Design review of a nanobody against UPF0122 protein KQ51_00102

The starting design is a 115-residue nanobody that lies against a mostly helical surface of UPF0122 protein KQ51_00102, from an unclassified Candidatus Izimaplasma. All structures and binding outcomes here come from computation, and none from experiment. Numbering runs sequentially along each chain.

Target: MNILEKSIELISLYDLYQELLTDKQKSYFESYYYDDYSLQEISDNNNVSRNAVHDLLKRTAKKLNDLESALHLKEENKKRQIIISKIRDINDNEDITNLINELEKVE

Starting nanobody: EVQLVESGGGLVQAGESLRLSCAASGSISSFSLIGWYRQPPGKQREGVAAILRNGRTLYAESVKGRFAISKANAKNTVYLQMNSLRPEDTAVYYCKVLDRGVFYWGQGTQVTVSS

Folding the sequences together gives this model.
Amino acid sequence: MNILEKSIELISLYDLYQELLTDKQKSYFESYYYDDYSLQEISDNNNVSRNAVHDLLKRTAKKLNDLESALHLKEENKKRQIIISKIRDINDNEDITNLINELEKVE
Amino acid sequence: EVQLVESGGGLVQAGESLRLSCAASGSISSFSLIGWYRQPPGKQREGVAAILRNGRTLYAESVKGRFAISKANAKNTVYLQMNSLRPEDTAVYYCKVLDRGVFYWGQGTQVTVSS
């Protein structure tokens, strides 16, 4: 998995779990991955060492992965979409279509 | 329920350019990420480029400087401009979006680069 794919994977987990992170974890993550700040720029903006920034980003990535390992929201969303797609492929009933649409809105 | 349709693939000579398009059924301004992946013959699918909601672009090292991703929100379309194509760029190219924690894929468009 290349660096682009690793970034996309972390962003997908962040999309799901960001409200379970601290404000500092969110701020550093967004600065690095969304705003393209270097570790040095984040370090300067926050008056911390470059190593402290690197360590917080590393712990944030680990926490995102640990959350998915415990909660499985990404994996279960994937499984649910596969099943929904199969149901849609064989379905020709409007009442069932409406129920499928309602199911997709449930979180 | 996001539908994605890729187009613009074809057969070209090495050194030539192609522009791929990905038309989406929903508003692309709401997606967290829109990306291009490719699957070379006999290999696993790999990431090529992505554009984030805030406009930041990301590229695989193998395509940096040659490929450019962009989006036209008014047309609900994402583009991949592929310049200086090489035989190793031969692959099926897929559009992918991230919407509220769920990835959606297109069906793919074939790009073949002959030497």
């Amino acid at each position: 998995m290349n660096i682009l794919e690793k970034s996309i994977e972390l962003i997908s987990l962040y999309d799901l779990y960001q409200e379970l992170l601290t404000d500092k974890q969110k701020s550093y993550f967004e600065s690095y991955y969304y705003d393209d700040y270097s570790l040095q720029e984040i370090s300067d903006n926050n008056n911390v060492s470059r190593n402290a920034v690197h360590d917080l980003l590393k712990r944030t990535a680990k926490k995102l992965n640990d959350l998915e390992s415990a909660l499985h929201l990404k994996e279960e969303n994937k499984k649910r979409q596969i099943i929904i797609s199969k149901i849609r492929d064989i379905n020709d009933n409007e009442d069932i279509t409406n129920l499928i649409n309602e199911l997709e809105k449930v979180e | 329920e996001v539908q994605l349709v890729e187009s613009g693939g074809g057969l070209v000579q090495a050194g030539e350019s192609l522009r791929l398009s990905c038309a989406a059924s929903g508003s692309i301004s709401s997606f967290s990420l829109i990306g291009w992946y490719r699957q070379p013959p006999g290999k696993q699918r790999e990431g090529v480029a992505a554009i984030l909601r805030n406009g930041r672009t990301l590229y695989a090292e193998s395509v940096k400087g040659r490929f450019a991703i962009s989006k036209a929100n008014a047309k609900n379309t994402v583009y991949l401009q592929m310049n200086s194509l090489r035989p190793e760029d031969t692959a099926v190219y897929y559009c992918k979006v991230l919407d509220r924690g769920v990835f959606y894929w297109g069906q793919g468009t074939q790009v073949t680069v002959s030497s």

The binder's L33, Y37, A50, L52, L58, L98 and F103 cover the target's first helix, around L4, I8, I11 and S12. Further along that helix, target D15 hydrogen-bonds with binder S32 and G101. CDR2 meets the target stretch from Y32 to D36, while V102 in CDR3 rests against target N77 and Q81. In the framework, the G47 backbone bonds to target N2 and E5, and E1 pairs with target R88. Each trial is compared with the parent sequence, the best design up to that point.

Trial 1 makes F103E in CDR3, and predicted affinity rises. The phenylalanine lay against target I8 and S12, whereas the glutamate forms a salt bridge with target K74. Binder Y37 also loses touch with I8, so the charge pair appears to be worth more than the packing given up. F103E joins the parent sequence.

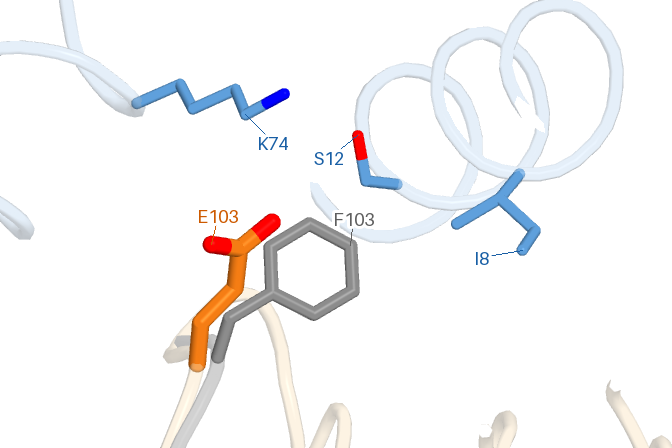
F103E beside target I8, S12 and K74, with the old side chain in gray, the new one in orange and target residues in blue. Each close-up shows one of several predicted models, with close polar atoms joined by dashes; the discussion ignores those that don't recur across predictions.

Trial 2, L52D in CDR2, is strongly disfavored by the calculation. The leucine sat against target I11 and Y34, and with aspartate the complex cannot be modelled reliably. A likely cause is the cost of burying a charge against nonpolar side chains.

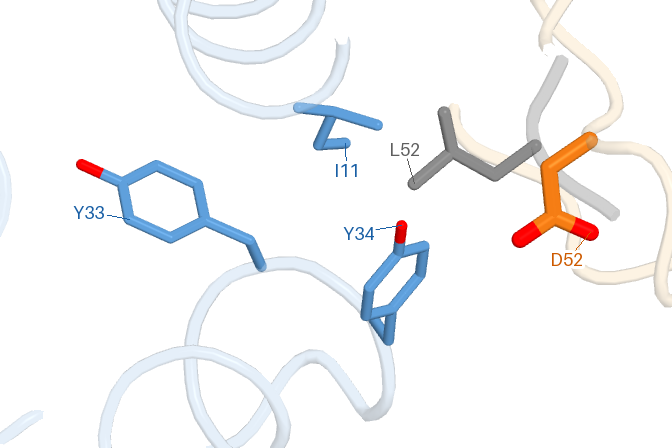
L52D with target I11, Y33 and Y34.

Trial 3 combines L52N with D99L in CDR3 and is predicted to weaken binding. The asparagine keeps contact with target Y34 and bonds to the backbone of Y33 and Y34, but gives up I11. Position 99 only grazes target D15 with either side chain. Elsewhere, binder N54 gains a hydrogen bond to target D35, and binder S32 loses its bond to D15. The new polar contacts may not repay these losses, though the two changes cannot be judged separately.

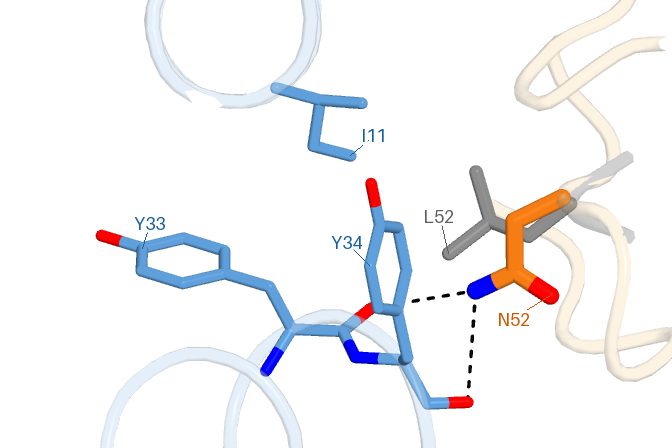
L52N with target I11, Y33 and Y34.

In trial 4, Y104K in CDR3 leaves predicted affinity about level. The tyrosine only brushed target Q81, while the lysine hydrogen-bonds to it and forms a salt bridge with target E104. Binder N54 also bonds to target D35. These additions bring no clear benefit, perhaps because polar contacts must compete with water, and the parent sequence keeps its tyrosine.

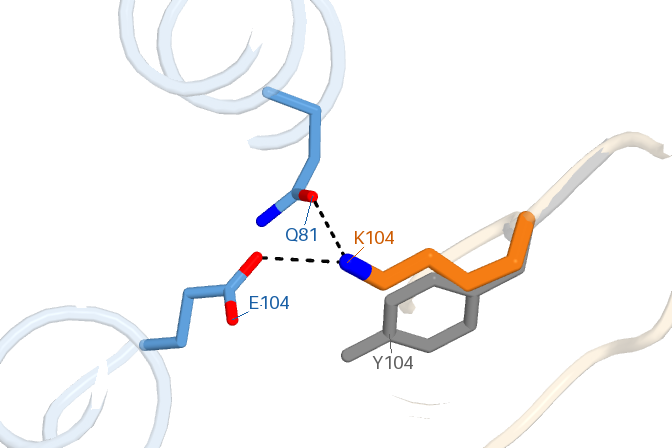
Binder Y104K with target Q81 and E104.

With R56Y in CDR2, trial 5 sees predicted affinity fall sharply. The arginine bonded to the backbone of target Y32 and Y33, lay along Y33, Y34 and D36, and formed a salt bridge with D36. The tyrosine variant has no dependable modelled position on the target. A rigid, neutral ring presumably cannot replace a flexible chain ending in a charged hydrogen-bond donor.

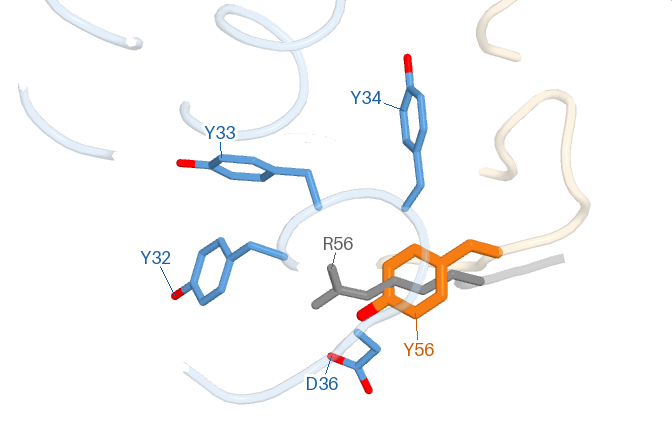
R56Y with target Y32, Y33, Y34 and D36.

Trial 6 tries R56N, which the calculation disfavors. In place of the arginine's network, the shorter asparagine bonds only to the backbone of target Y34. Binder Y37 regains target I8, but binder L52 leaves I11 and N54 no longer packs against Y34. Polarity without reach or charge seems insufficient here.

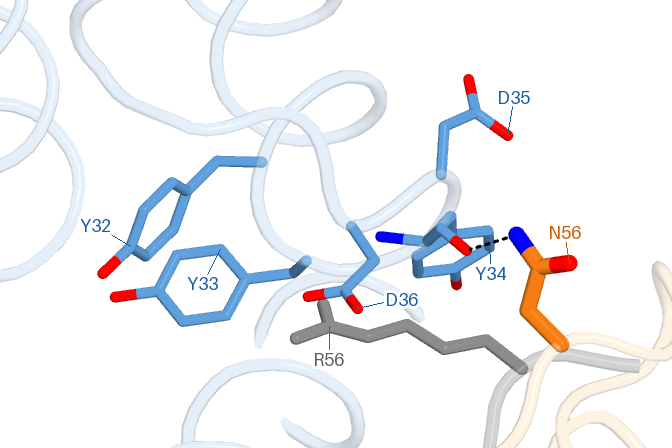
R56N with target Y32, Y33, Y34, D35 and D36.

R56G, in trial 7, is predicted to weaken binding. Glycine removes the side chain and leaves only a faint contact with target Y34. Binder N54 trades its bond to the Y34 backbone for one to target D35, and binder A50 loses target I8. All the replacements at 56 forfeit the arginine's contacts, including the D36 salt bridge, which probably explains their shared direction.

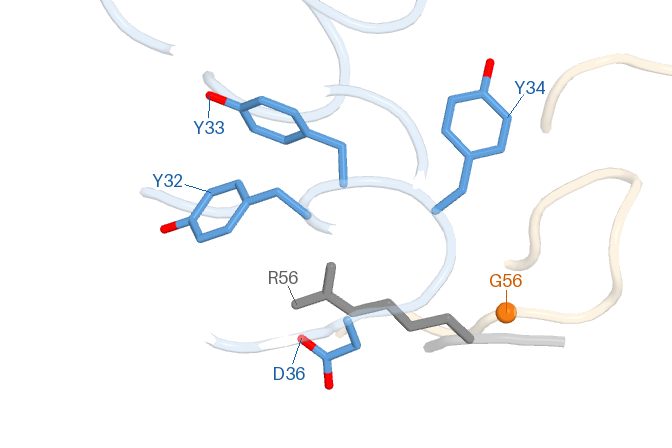
R56G with target Y32, Y33, Y34 and D36.

Trial 8 makes Y59W in CDR2, and the calculation has no clear preference. Both rings merely skim target L4, so the added bulk finds nothing new to engage.

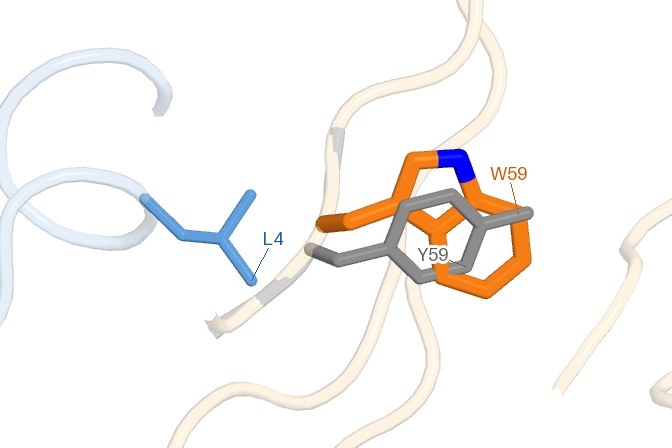
Y59W near target L4.

Trial 9, Y59H, leaves predicted binding essentially unchanged. The smaller, more polar histidine has the same marginal contact with target L4, suggesting that the interface depends little on this side chain. Tyrosine stays in the parent sequence.

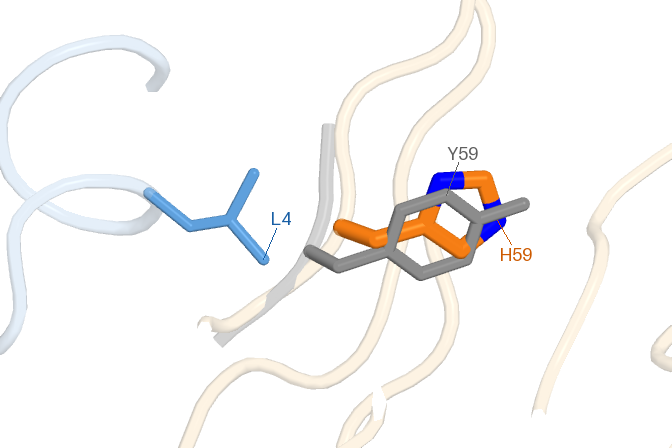
Y59H near target L4.

Trial 10 introduces R100K+G101L in CDR3, with little effect on predicted affinity. Both original residues bonded to target D15 through their backbones, and those bonds disappear. The lysine instead forms a salt bridge with target E107, while the leucine rests against L16 and N77 and retains the glycine's backbone bond to N77. The gains and losses appear to cancel, and neither change is kept.

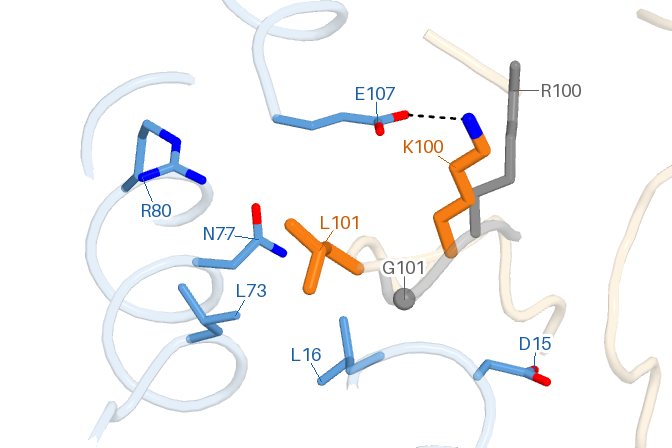
R100K+G101L with target D15, L16, L73, N77, R80 and E107.

In trial 11, L52F is predicted to weaken binding greatly. The phenylalanine still touches target I11 but contacts Y33 in place of Y34. Binder R56 loses its packing against Y33, and N54 picks up a bond to target D35. The ring may be intruding on the arginine's space. Together with the aspartate and asparagine variants, this suggests that the site needs leucine's size and shape as well as its hydrophobicity.

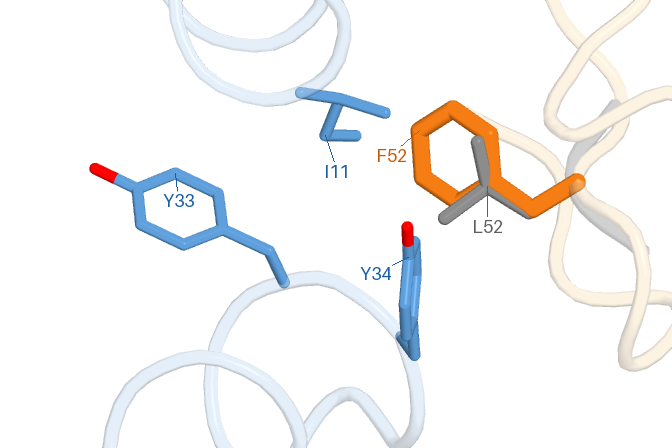
L52F with target I11, Y33 and Y34.

Trial 12, V102R in CDR3, is neither favored nor disfavored by the calculation. The valine lay against target N77 and Q81. The arginine keeps Q81, leaves N77, bonds to the backbone of target E104 and forms a salt bridge with E107. The backbone of binder E103 also bonds to Q81. Another charge pair at the target's acidic end thus yields no clear gain, and valine remains.

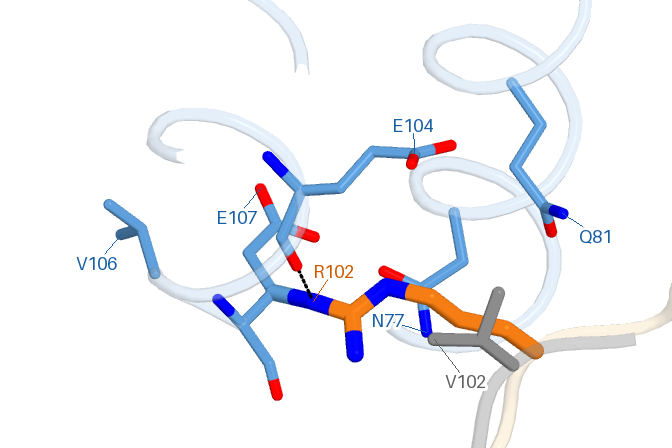
V102R with target N77, Q81, E104, V106 and E107.

Trial 13 makes S32T in CDR1 and is predicted to strengthen binding. Threonine preserves the serine's hydrogen bond to target D15 and adds close packing against that residue, although binder N54 loses its packing against target Y34. The extra methyl group plausibly tightens the fit around an existing bond. The parent sequence now carries S32T and F103E.

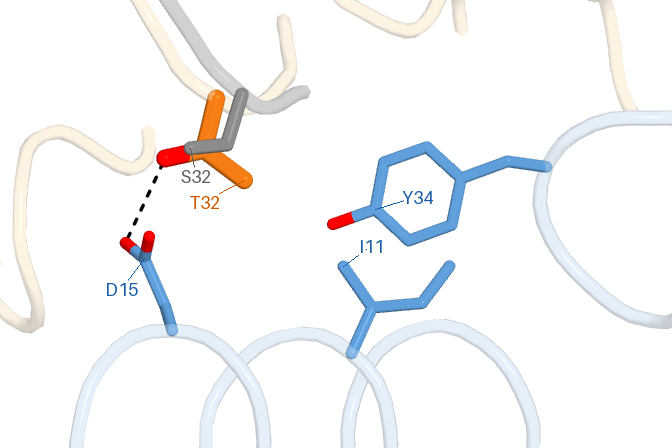
S32T with target I11, D15 and Y34.

Under T32R+L98K, in CDR1 and CDR3, predicted affinity falls steeply in trial 14. The threonine held target D15 and the leucine lay against S12, but the new complex is too uncertain to assign contacts. Long, charged side chains may fit poorly where compact ones met the helix, even with the acidic D15 nearby. Either change, or both, could be responsible.

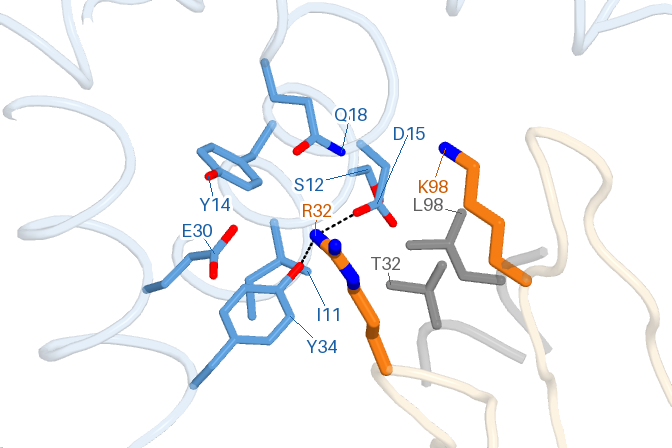
T32R+L98K with target I11, S12, Y14, D15, Q18, E30 and Y34.

Trial 15 shortens a CDR2 side chain with L58V, and the calculation disfavors it. Valine still contacts target L4, as leucine did. However, binder L52 loses target I11, and R56 loses its bond to the backbone of target Y32. The longer leucine may help seat the whole loop.

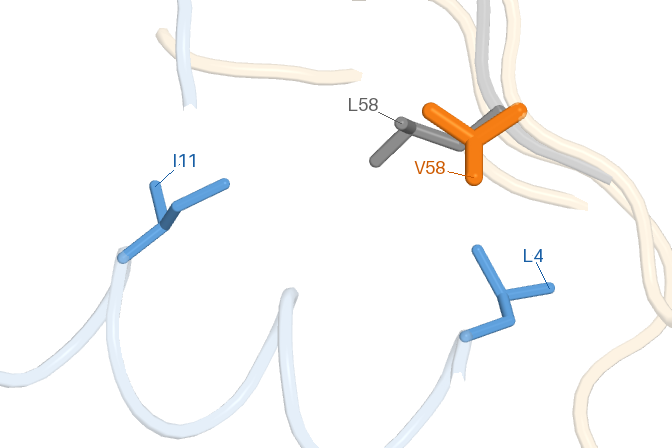
L58V with target L4 and I11.

Trial 16 pairs Y59V in CDR2 with D99K in CDR3, and predicted affinity rises. Position 59 stays at the fringe of target L4, and the lysine has no persistent target contact where the aspartate grazed D15. The differences lie elsewhere. Binder R53 gains a salt bridge with target D15, N54 regains its packing against Y34, and R100 meets L16. Meanwhile, binder R100 and G101 lose their backbone bonds to D15, and G101 loses its bond to N77. Removing a negative charge near D15 could encourage this rearrangement, but neither change was tried alone. Both are carried forward.

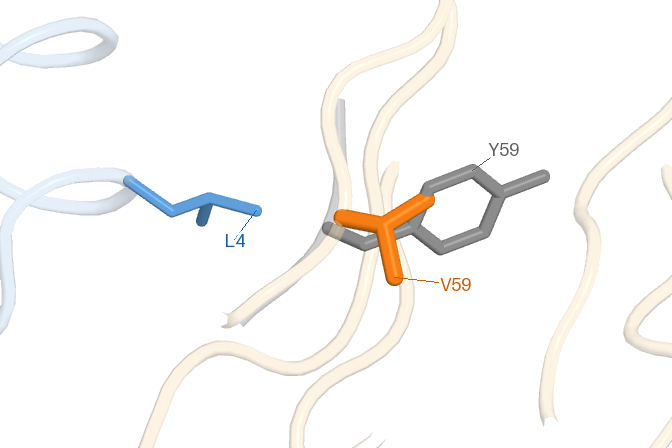
Y59V near target L4.

The best design overall is S32T+Y59V+D99K+F103E. It has a confidently modelled interface and is predicted to bind far more strongly than the starting design.

Final nanobody: EVQLVESGGGLVQAGESLRLSCAASGSISSFTLIGWYRQPPGKQREGVAAILRNGRTLVAESVKGRFAISKANAKNTVYLQMNSLRPEDTAVYYCKVLKRGVEYWGQGTQVTVSS

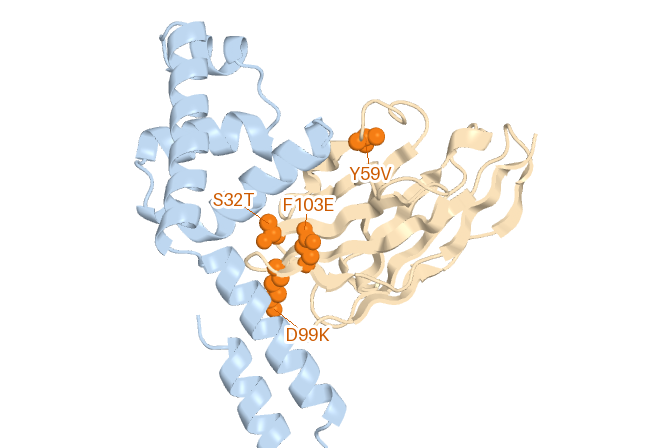
The final complex, with the target in pale blue, the binder in pale orange and the side chains that differ from the start as orange spheres.

The predictions favor a binder that covers the target's first helix with well-fitted aliphatic side chains and anchors CDR2 beside it. That means leucine at 52 against target I11 and Y34, leucine at 58 against L4, and arginine at 56 reaching D36 and the neighboring backbone. At 32, threonine is favored for both bonding to and packing against target D15, which also pairs with binder R53 in the final model. Glutamate is favored over phenylalanine at 103, although the K74 salt bridge seen on its introduction is not among the final contacts. Binder position 59 is tolerant, and lysine at 99 is supported only together with valine at 59.

The calculations argue against acidic or aromatic replacements at 52, losing the arginine at 56, shortening 58, and placing long basic side chains at 32 and 98 together. Extra salt bridges from CDR3 to target E104 or E107 bring no clear predicted gain, so preserving the fit around target I11, D15 and Y32 to D36 takes priority.